Engineer: The surface this antibody Fv covers is a patch of strands and loops, with several acidic side chains, on the PRC barrel domain of ribosome maturation factor RimM from Lactiplantibacillus plantarum.

Target: AGEYYYHQIVGLQVVTTADEPLGTIKEILSPGANDVWVVKRDHGQSDVLLPKIPQVIKDVDLDAGVVTVELMEGL

Starting design: VH: QVQLVQSGAEVKKPGSSVKVSCKASGYNFIVYQMHWVRQAPGQGLEWIGVIGVHRSRTAYNQKFKGRATITADKSTSTAYMELSSLRSEDTAVYYCARLPPQEGYDADDNTVWGQGTLVTVSS VL: QIQLTQSPSSLSASVGDRVTITCSASSSVKYMYWYQQKPGKAPKAWIYKTSNLQSGVPSRFSGSGSGTDYTLTISSLQPEDFATYYCQQNYEYPVTFGGGTKVEIK

In silico complex, binder last:
């Protein structure tokens, strides 16, 4: 349901809730309480670090290969 | 190569409808928005609307409210724009385009335009 | 909706002249985009995010501005710069374009 293996998530495309592309998930970090999904962006832009919490990770569509995220101000 | 290839020119009578197709290749179609823009002969560029392909979410220029319908077929990577109740003023070249994102998170410009489809509306 | 007013609507200048095209927005936008269009062709991306030149655009072109006032400048006009230039905002929907500036070479 809301539980995913590493290989299911790494490589997925990321779109925002505004229907705009953000990047591709390149790895998952497990620093403690919450996993962090790392999004690689095109053209050498800084990675985006997404905490795996309901406020940020809105939907995972494994069939389409797409993760929908809500970006908070300040990212 | 990223390409947007549009359907061929059409001649239509007033009151009818036209549906223009736009086949995308060379990129992940579902993660980008697709825009439609038209240009009447000798005139400037006019935005018709946009579809966010993954969720099929649309927004339209109010000028075309009720007449324009933008759709996408994920399985064929093809976007469509249908314009109904055609008038002579709708004679224009219609473009599909991948335009810059609103949020600006992409540091590079990913803009691509289709070659255009001439729609002529005449009695 | 945000209206974009381009000035001038057309101009004629000599090879080597400095040309400045302005684009005024009816309210603040974050970025301005510029397109070059030659007759019979689709628009080409020219300047993105106000000041960044699209790949292949000659360095004599530049873009600047903020808020409501934006410019495209050609430092030394060349014959191949004959085209119509359009500004575009996407800060708010509907996406809007300026009315265009037709550049003719004397």
């Amino acid at each position: 349901a809301g539980e995913y293996y590493y290989h299911q998530i790494v490589g997925l495309q990321v779109v925002t809730t505004a229907d705009e592309p953000l990047g591709t998930i390149k790895e998952i970090l497990s620093p403690g309480a919450n996993d962090v999904w790392v999004v690689k962006r095109d053209h050498g832009q800084s990675d985006v670090l997404l905490p795996k919490i309901p406020q940020v990770i809105k939907d995972v569509d494994l069939d389409a290969g797409v993760v929908t995220v809500e970006l908070m101000e300040g990212l | 190569q990223v390409q947007l290839v549009q359907s061929g020119a059409e001649v239509k009578k007033p009151g009818s409808s036209v549906k223009v197709s736009c086949k995308a290749s060379g990129y992940n179609f579902i993660v980008y928005q697709m825009h439609w823009v038209r240009q009447a002969p000798g005139q400037g560029l006019e935005w018709i609307g946009v579809i966010g392909v993954h969720r099929s979410r649309t927004a339209y220029n109010q000028k075309f409210k009720g007449r324009a319908t933008i759709t996408a077929d994920k399985s064929t990577s093809t976007a469509y724009m249908e314009l109904s109740s055609l008038r002579s003023e709708d004679t224009a070249v219609y473009y599909c385009a991948r335009l810059p994102p609103q949020e600006g998170y992409d540091a590079d410009d990913n803009t691509v335009w289709g070659q255009g489809t001439l729609v002529t509306v005449s009695s | 909706q945000i209206q974009l007013t381009q000035s001038p609507s057309s101009l004629s200048a000599s090879v080597g002249d400095r040309v400045t095209i302005t684009c005024s927005a009816s309210s603040s936008v974050k970025y301005m985009y510029w397109y070059q269009q030659k007759p019979g062709k689709a628009p080409k991306a020219w300047i993105y995010k106000t000041s960044n030149l699209q790949s292949g655009v000659p360095s004599r072109f530049s873009g600047s501005g903020s808020g409501t006032d934006y410019t495209l400048t050609i430092s030394s006009l060349q014959p191949e710069d004959f085209a119509t230039y359009y500004c575009q905002q996407n800060y708010e929907y509907p996406v809007t374009f300026g009315g265009g500036t037709k550049v003719e070479i004397k």

Analyst: The structures, and every verdict on whether binding rises, falls or holds, are computed rather than measured. H: and L: mark the binder's heavy and light chains, and unprefixed residues are the target's. Numbering is sequential along each chain. The reference is the best design so far.

Engineer: In which direction does H:G52I push binding?

Analyst: Sharply downward, in the prediction. This CDR-H2 glycine only grazes D19, and with isoleucine no reliable pose emerges. A bulky, branched side chain probably does not fit.

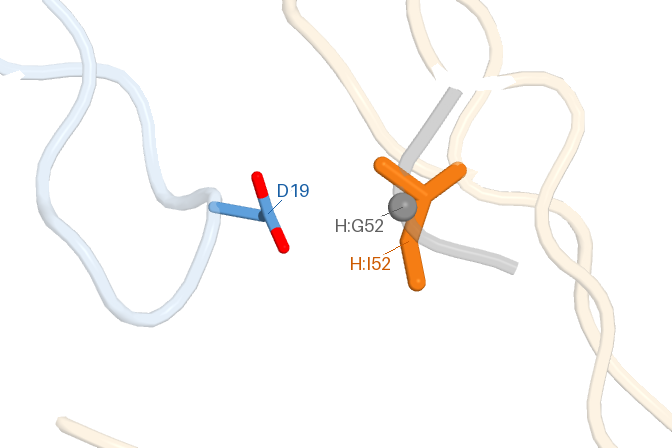
H:G52I beside D19, with the old side chain gray, the new one orange and target residues blue. Dashes in these pictures mark polar contacts in a single prediction; the description keeps to bonds found in a majority of the models.

Engineer: Does H:D108G hurt or help?

Analyst: Neither, as modelled. The CDR-H3 aspartate brushes H43, while glycine makes no lasting contact. A nearby like-charge pairing of H:D106 with D42 also disappears, without evident benefit.

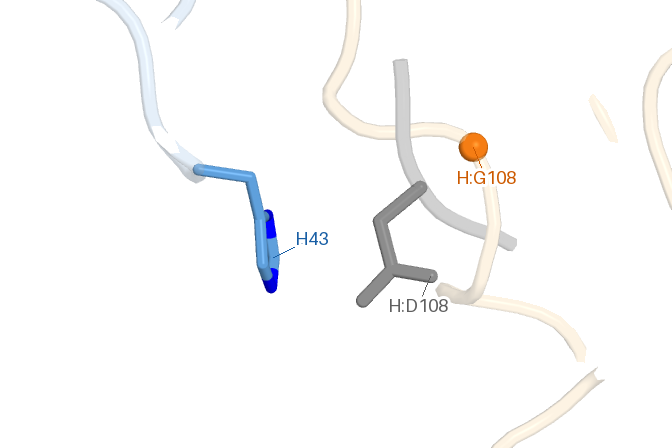
H:D108G beside H43.

Engineer: Does the H:Q33R variant bind more tightly or more loosely than the reference?

Analyst: Far more loosely, by prediction. The CDR-H1 glutamine hydrogen-bonds to the A18 backbone and rests against D19. Arginine yields no credible pose, so its length may outweigh any attraction to this acidic loop.

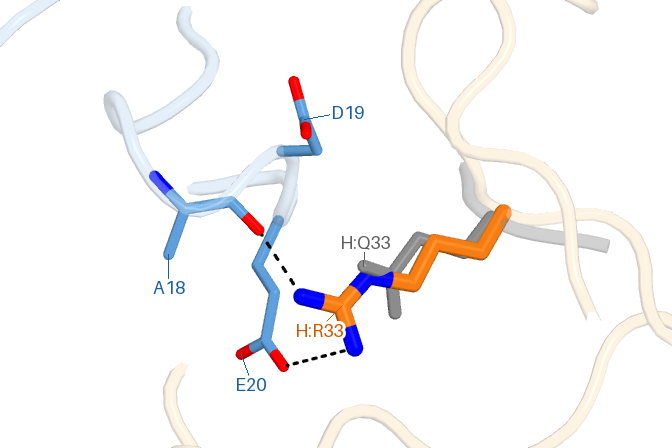
H:Q33R with A18, D19 and E20.

Engineer: Say we introduce H:E103K. Gain, loss or no real change?

Analyst: No real change is predicted. Lysine removes a like-charge pairing between CDR-H3 and E20 and keeps the main-chain hydrogen bond to that residue, but loses the packing against it. Those effects may cancel.

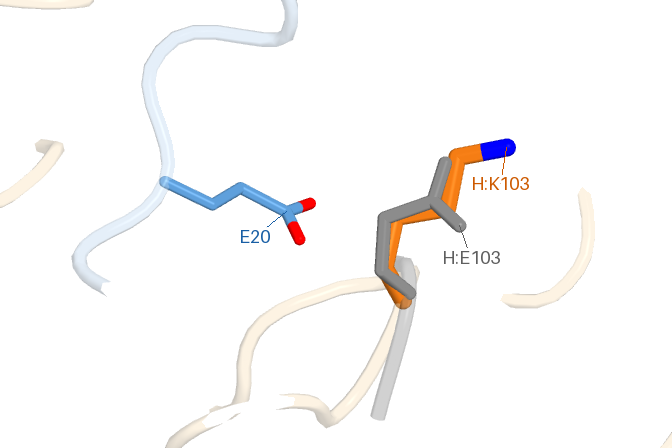
H:E103K beside E20.

Engineer: Does H:V31Y enhance affinity?

Analyst: No, predicted affinity is greatly diminished. The CDR-H1 valine nestles against strand residues Q13 and V15. Tyrosine leaves no dependable pose, suggesting that its ring is too large here.

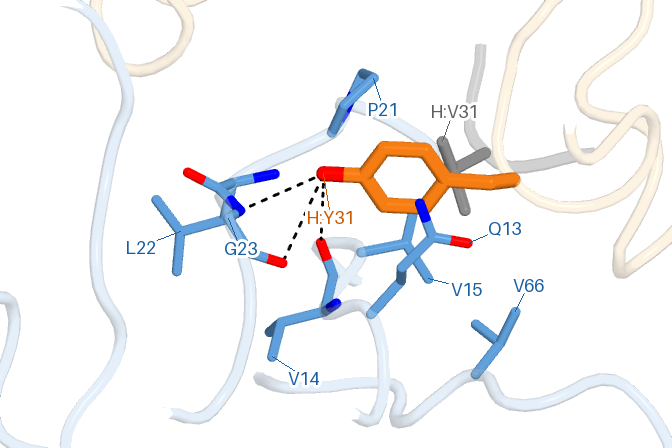
H:V31Y with surrounding residues, including Q13, V15, P21 and V66.

Engineer: Should H:Y32I go into affinity maturation?

Analyst: No, it is predicted to undermine binding badly. The CDR-H1 tyrosine lies against P21, and the isoleucine variant cannot be placed with confidence. Aromatic rings pair well with proline, a fit that a branched chain may not reproduce.

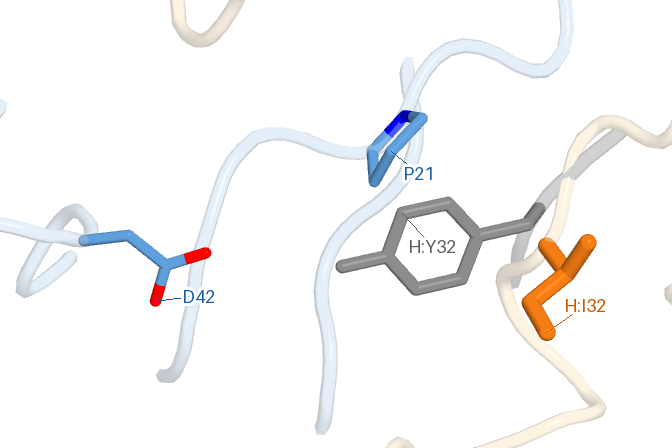
H:Y32I with P21 and D42.

Engineer: Which way does H:G52A move binding?

Analyst: Upward, in the prediction, so this becomes the reference. Alanine packs against D19, which glycine hardly reaches. H:Q33 trades its packing on D19 for a hydrogen bond to that residue's backbone, and H:R57 loses its bond to the T17 backbone. A methyl seems to fill a space too small for isoleucine.

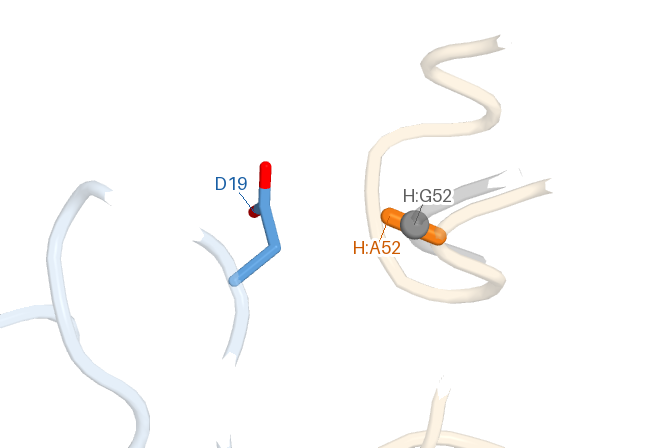
H:G52A beside D19.

Engineer: Say whether H:R57Y+H:D106N hurts or helps.

Analyst: Neither, as computed. In CDR-H2, H:R57 gives up a D19 salt bridge and a bond to the A18 backbone, leaving tyrosine skimming D19. H:N106 escapes the like charge of D42 and hydrogen-bonds to Q45 and the P21 backbone. H:H54 also shifts from D61 and V66 to V15 and D19, and H:R55 loses its T17 bond. Gains may offset losses, but neither swap is tested alone.

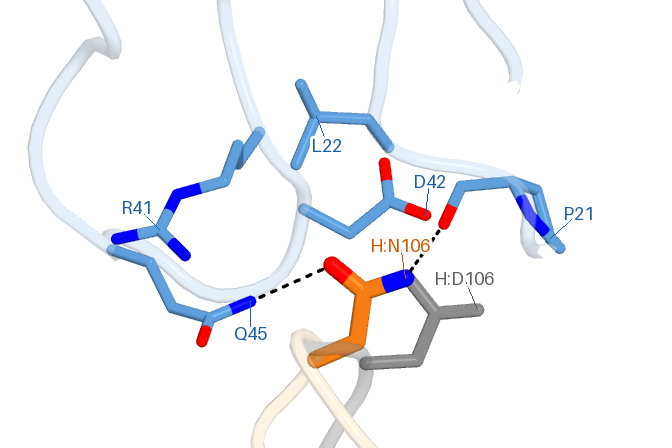
H:D106N with P21, L22, R41, D42 and Q45.

Engineer: Is binding tighter or looser with H:Y32E+H:D109N?

Analyst: Looser, by prediction. Glutamate scarcely reaches P21, while H:N109 in CDR-H3 gains a hydrogen bond to H43 where aspartate has no stable contact. Losing the ring is the likely cost, given H:Y32I, though this trial cannot separate the swaps.

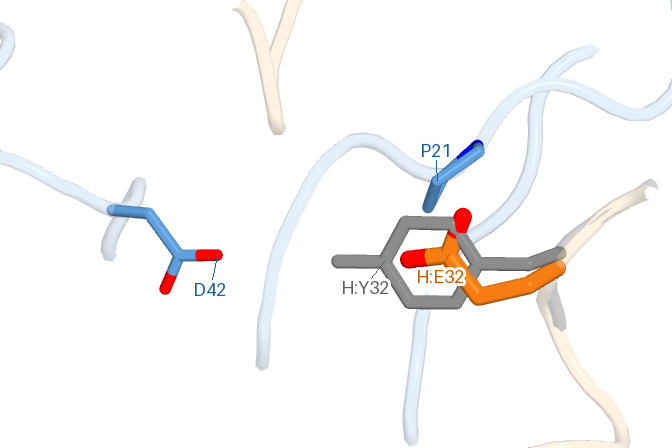
H:Y32E with P21 and D42.

Engineer: Suppose we make H:H54Y. Gain, loss or no real change?

Analyst: No real change in modelled binding. Both rings at this CDR-H2 position hydrogen-bond to D61 and lean on V66. Tyrosine adds packing against D61, to no clear advantage.

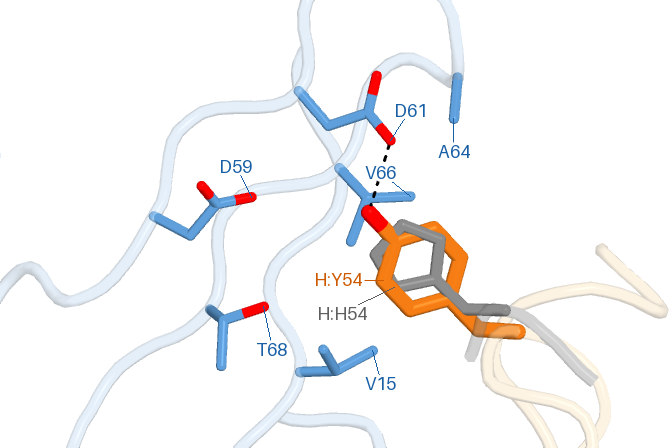
H:H54Y with surrounding residues, including D61 and V66.

Engineer: Does H:V53I+H:P101G show enhanced affinity over the reference?

Analyst: Yes, predicted affinity is enhanced, and both swaps carry forward. Neither residue at H:53 in CDR-H2 steadily touches the target, and glycine in CDR-H3 has less contact with E20 than proline does. Elsewhere, H:E103 gains packing on A18 and H:D109 on H43, while the H:D106 pairing with D42 disappears. CDR-H3 may settle differently, but neither swap can take the credit alone.

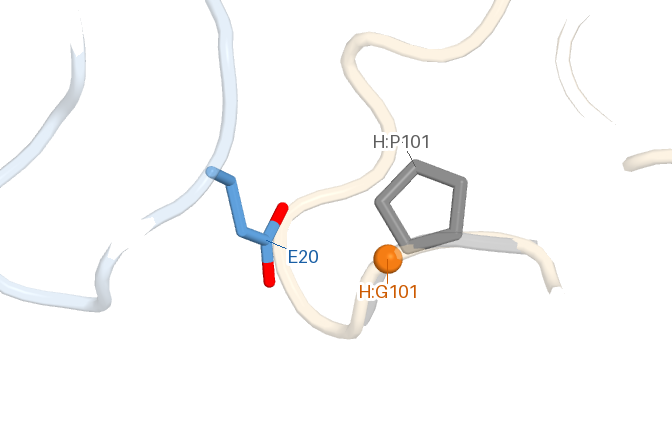
H:P101G beside E20.

Engineer: Does H:Y105M belong in affinity maturation?

Analyst: It is optional, as predicted binding is about the same, and the reference keeps tyrosine. That CDR-H3 ring now lies against T16, L22, R41 and L71. Methionine retains the T16 and L22 packing and the main-chain bond to R41, which may suffice, even as H:D109 leaves H43.

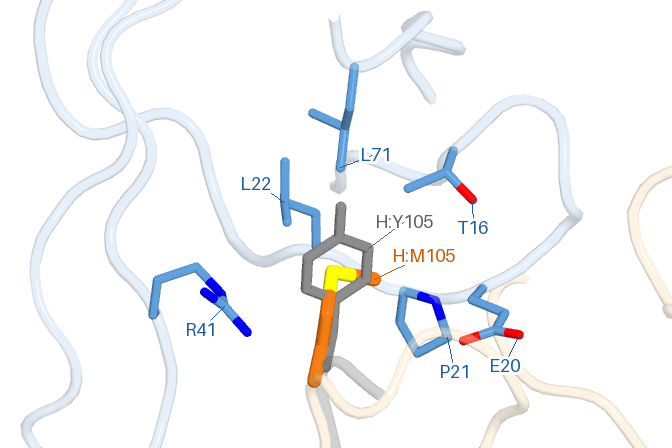
H:Y105M with surrounding residues, including T16, L22, R41 and L71.

Engineer: In which direction does H:E103L push binding?

Analyst: Downward, as modelled. In this reference, glutamate hydrogen-bonds to T16 and packs against T16, A18 and E20. Leucine loses the T16 bond and A18 contact, and H:Y105 loses its main-chain bond to R41. These losses seem to outweigh relief from the charge of E20. The tolerated lysine is polar too, though it belongs to an earlier background.

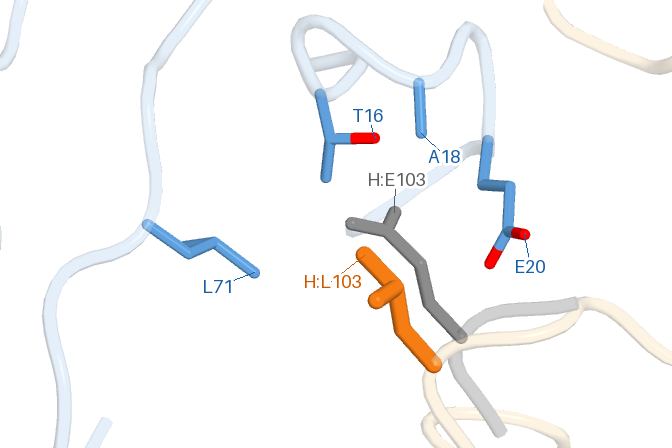
H:E103L with T16, A18, E20 and L71.

Engineer: Does H:D108V help or hurt?

Analyst: Neither, in the prediction. Valine packs against H43, which aspartate only brushes, but H:A107 and H:D109 lose their hold on it. One contact apparently substitutes for the others.

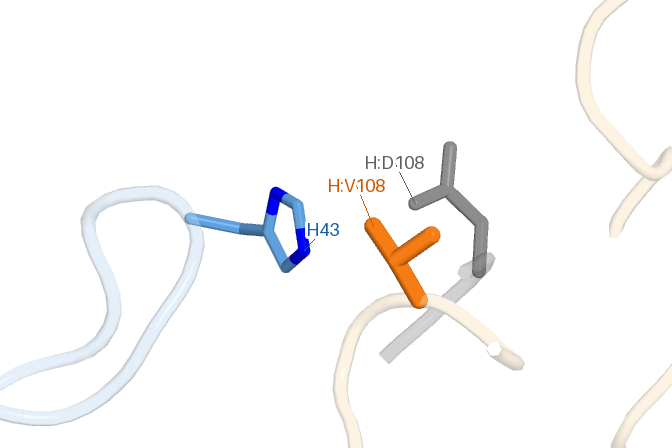
H:D108V beside H43.

Engineer: On the present reference, does H:H54Y tighten or loosen binding?

Analyst: Neither; it is expected to bind about as well. The D61 hydrogen bond and V66 packing again survive, so the rings seem interchangeable. Histidine stays.

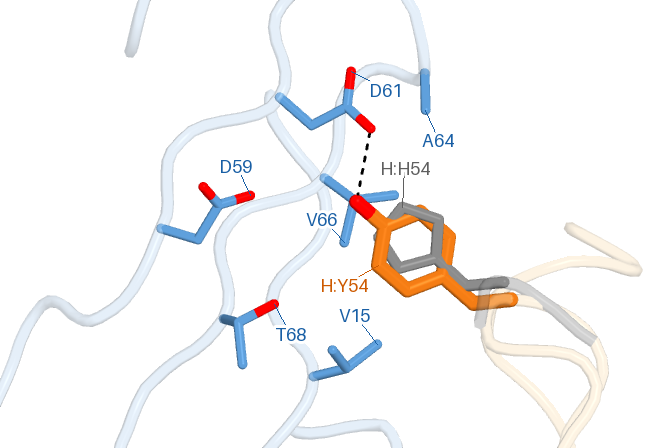
H:H54Y with neighbours including D61 and V66.

Engineer: Say we build in H:G101R+H:G104A. Gain, loss or no real change?

Analyst: A large predicted loss. Both CDR-H3 glycines lightly touch E20, and the variant has no trustworthy pose. Added side chains may crowd the interface or restrict the loop's shape, and either swap could be responsible.

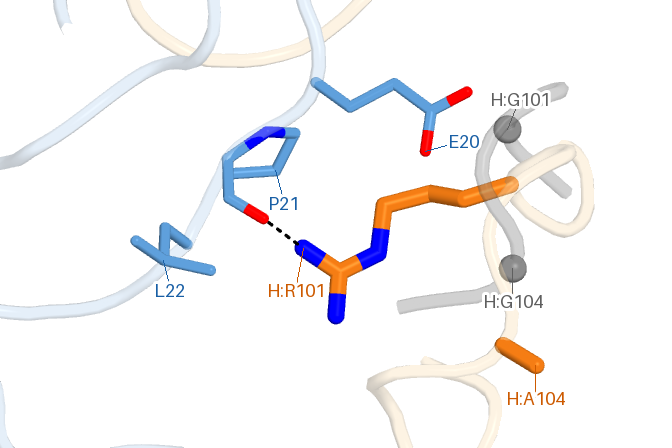
H:G101R+H:G104A with E20, P21 and L22.

Engineer: Does H:V31P enhance affinity?

Analyst: Yes, by prediction, and it becomes the reference. Valine here touches Q13, V15 and P21, whereas proline keeps only Q13, so the contacts do not explain the gain. Proline may steady CDR-H1 while avoiding the bulk of tyrosine.

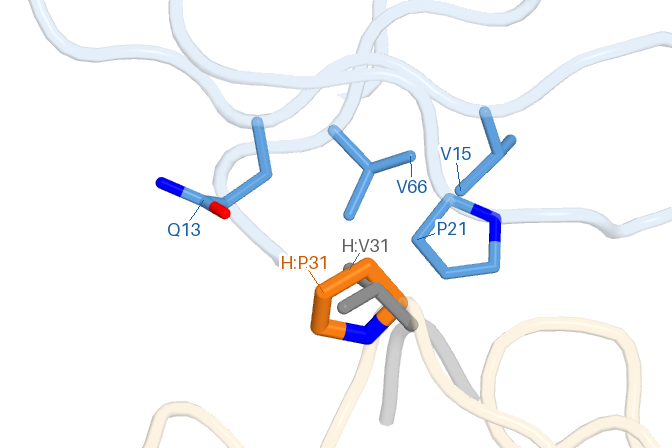
H:V31P with Q13, V15, P21 and V66.

Engineer: Should H:R55Y+H:D109S go into affinity maturation?

Analyst: No, modelled binding falls steeply. In CDR-H2, H:R55 forms a salt bridge with D19 and a hydrogen bond to the T17 backbone, while tyrosine instead bonds to and packs against T68. Serine just grazes H43, where H:D109 has no steady contact, and H:Y105 loses its packing on R41. Losing arginine is the likelier cause, though it is not isolated.

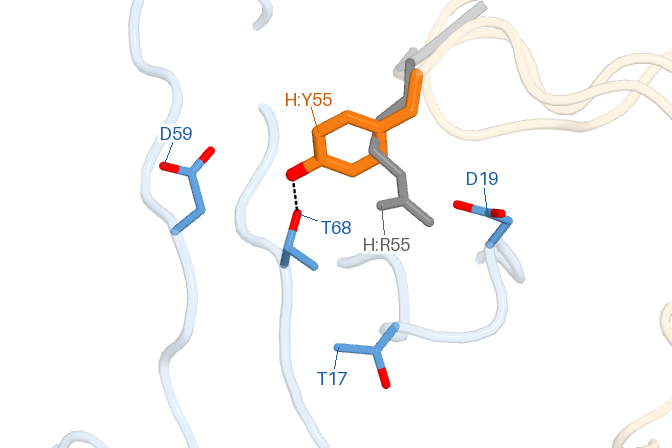
H:R55Y with T17, D19, D59 and T68.

Engineer: Which design comes out best?

Analyst: The one carrying H:V31P+H:G52A+H:V53I+H:P101G. It is predicted to bind far better than the start, with moderate confidence in its interface.

Final design: VH: QVQLVQSGAEVKKPGSSVKVSCKASGYNFIPYQMHWVRQAPGQGLEWIGVIAIHRSRTAYNQKFKGRATITADKSTSTAYMELSSLRSEDTAVYYCARLPGQEGYDADDNTVWGQGTLVTVSS VL: QIQLTQSPSSLSASVGDRVTITCSASSSVKYMYWYQQKPGKAPKAWIYKTSNLQSGVPSRFSGSGSGTDYTLTISSLQPEDFATYYCQQNYEYPVTFGGGTKVEIK

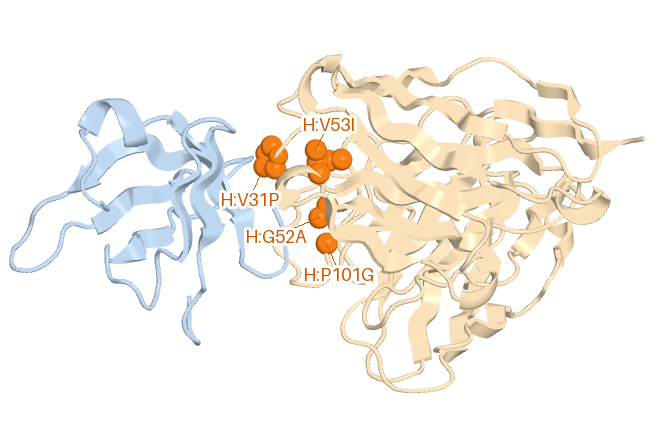
The whole final complex, with the target pale blue, the binder pale orange and side chains that differ from the start as orange spheres.

Engineer: What does this target want from a binder?

Analyst: The predictions favor a heavy-chain grip on the stretch from T16 to L22. Around D19, that means arginine salt bridges from H:55 and H:57, glutamine at H:33 to bond with the backbone, and alanine at H:52 for a close fit. H:R57 appears replaceable, at least alongside H:D106N.

They also favor a compact proline at H:31 against Q13, an aromatic ring at H:32 on P21, and a hydrogen-bonding ring at H:54 by D61 and V66. CDR-H3 does best with main-chain bonds to E20, a long polar residue at H:103, tyrosine or methionine at H:105 against T16 and L22, and glycine at H:101 paired with isoleucine at H:53. Swaps at H:108, near H43, matter little.

The predictions argue against bulk at H:31 or H:52, arginine at H:33, leucine at H:103 and removing the H:32 ring. On the evidence of paired swaps, replacing H:R55 or both H:G101 and H:G104 is also risky. Despite this surface's acidity, they favor close fit over added positive charge.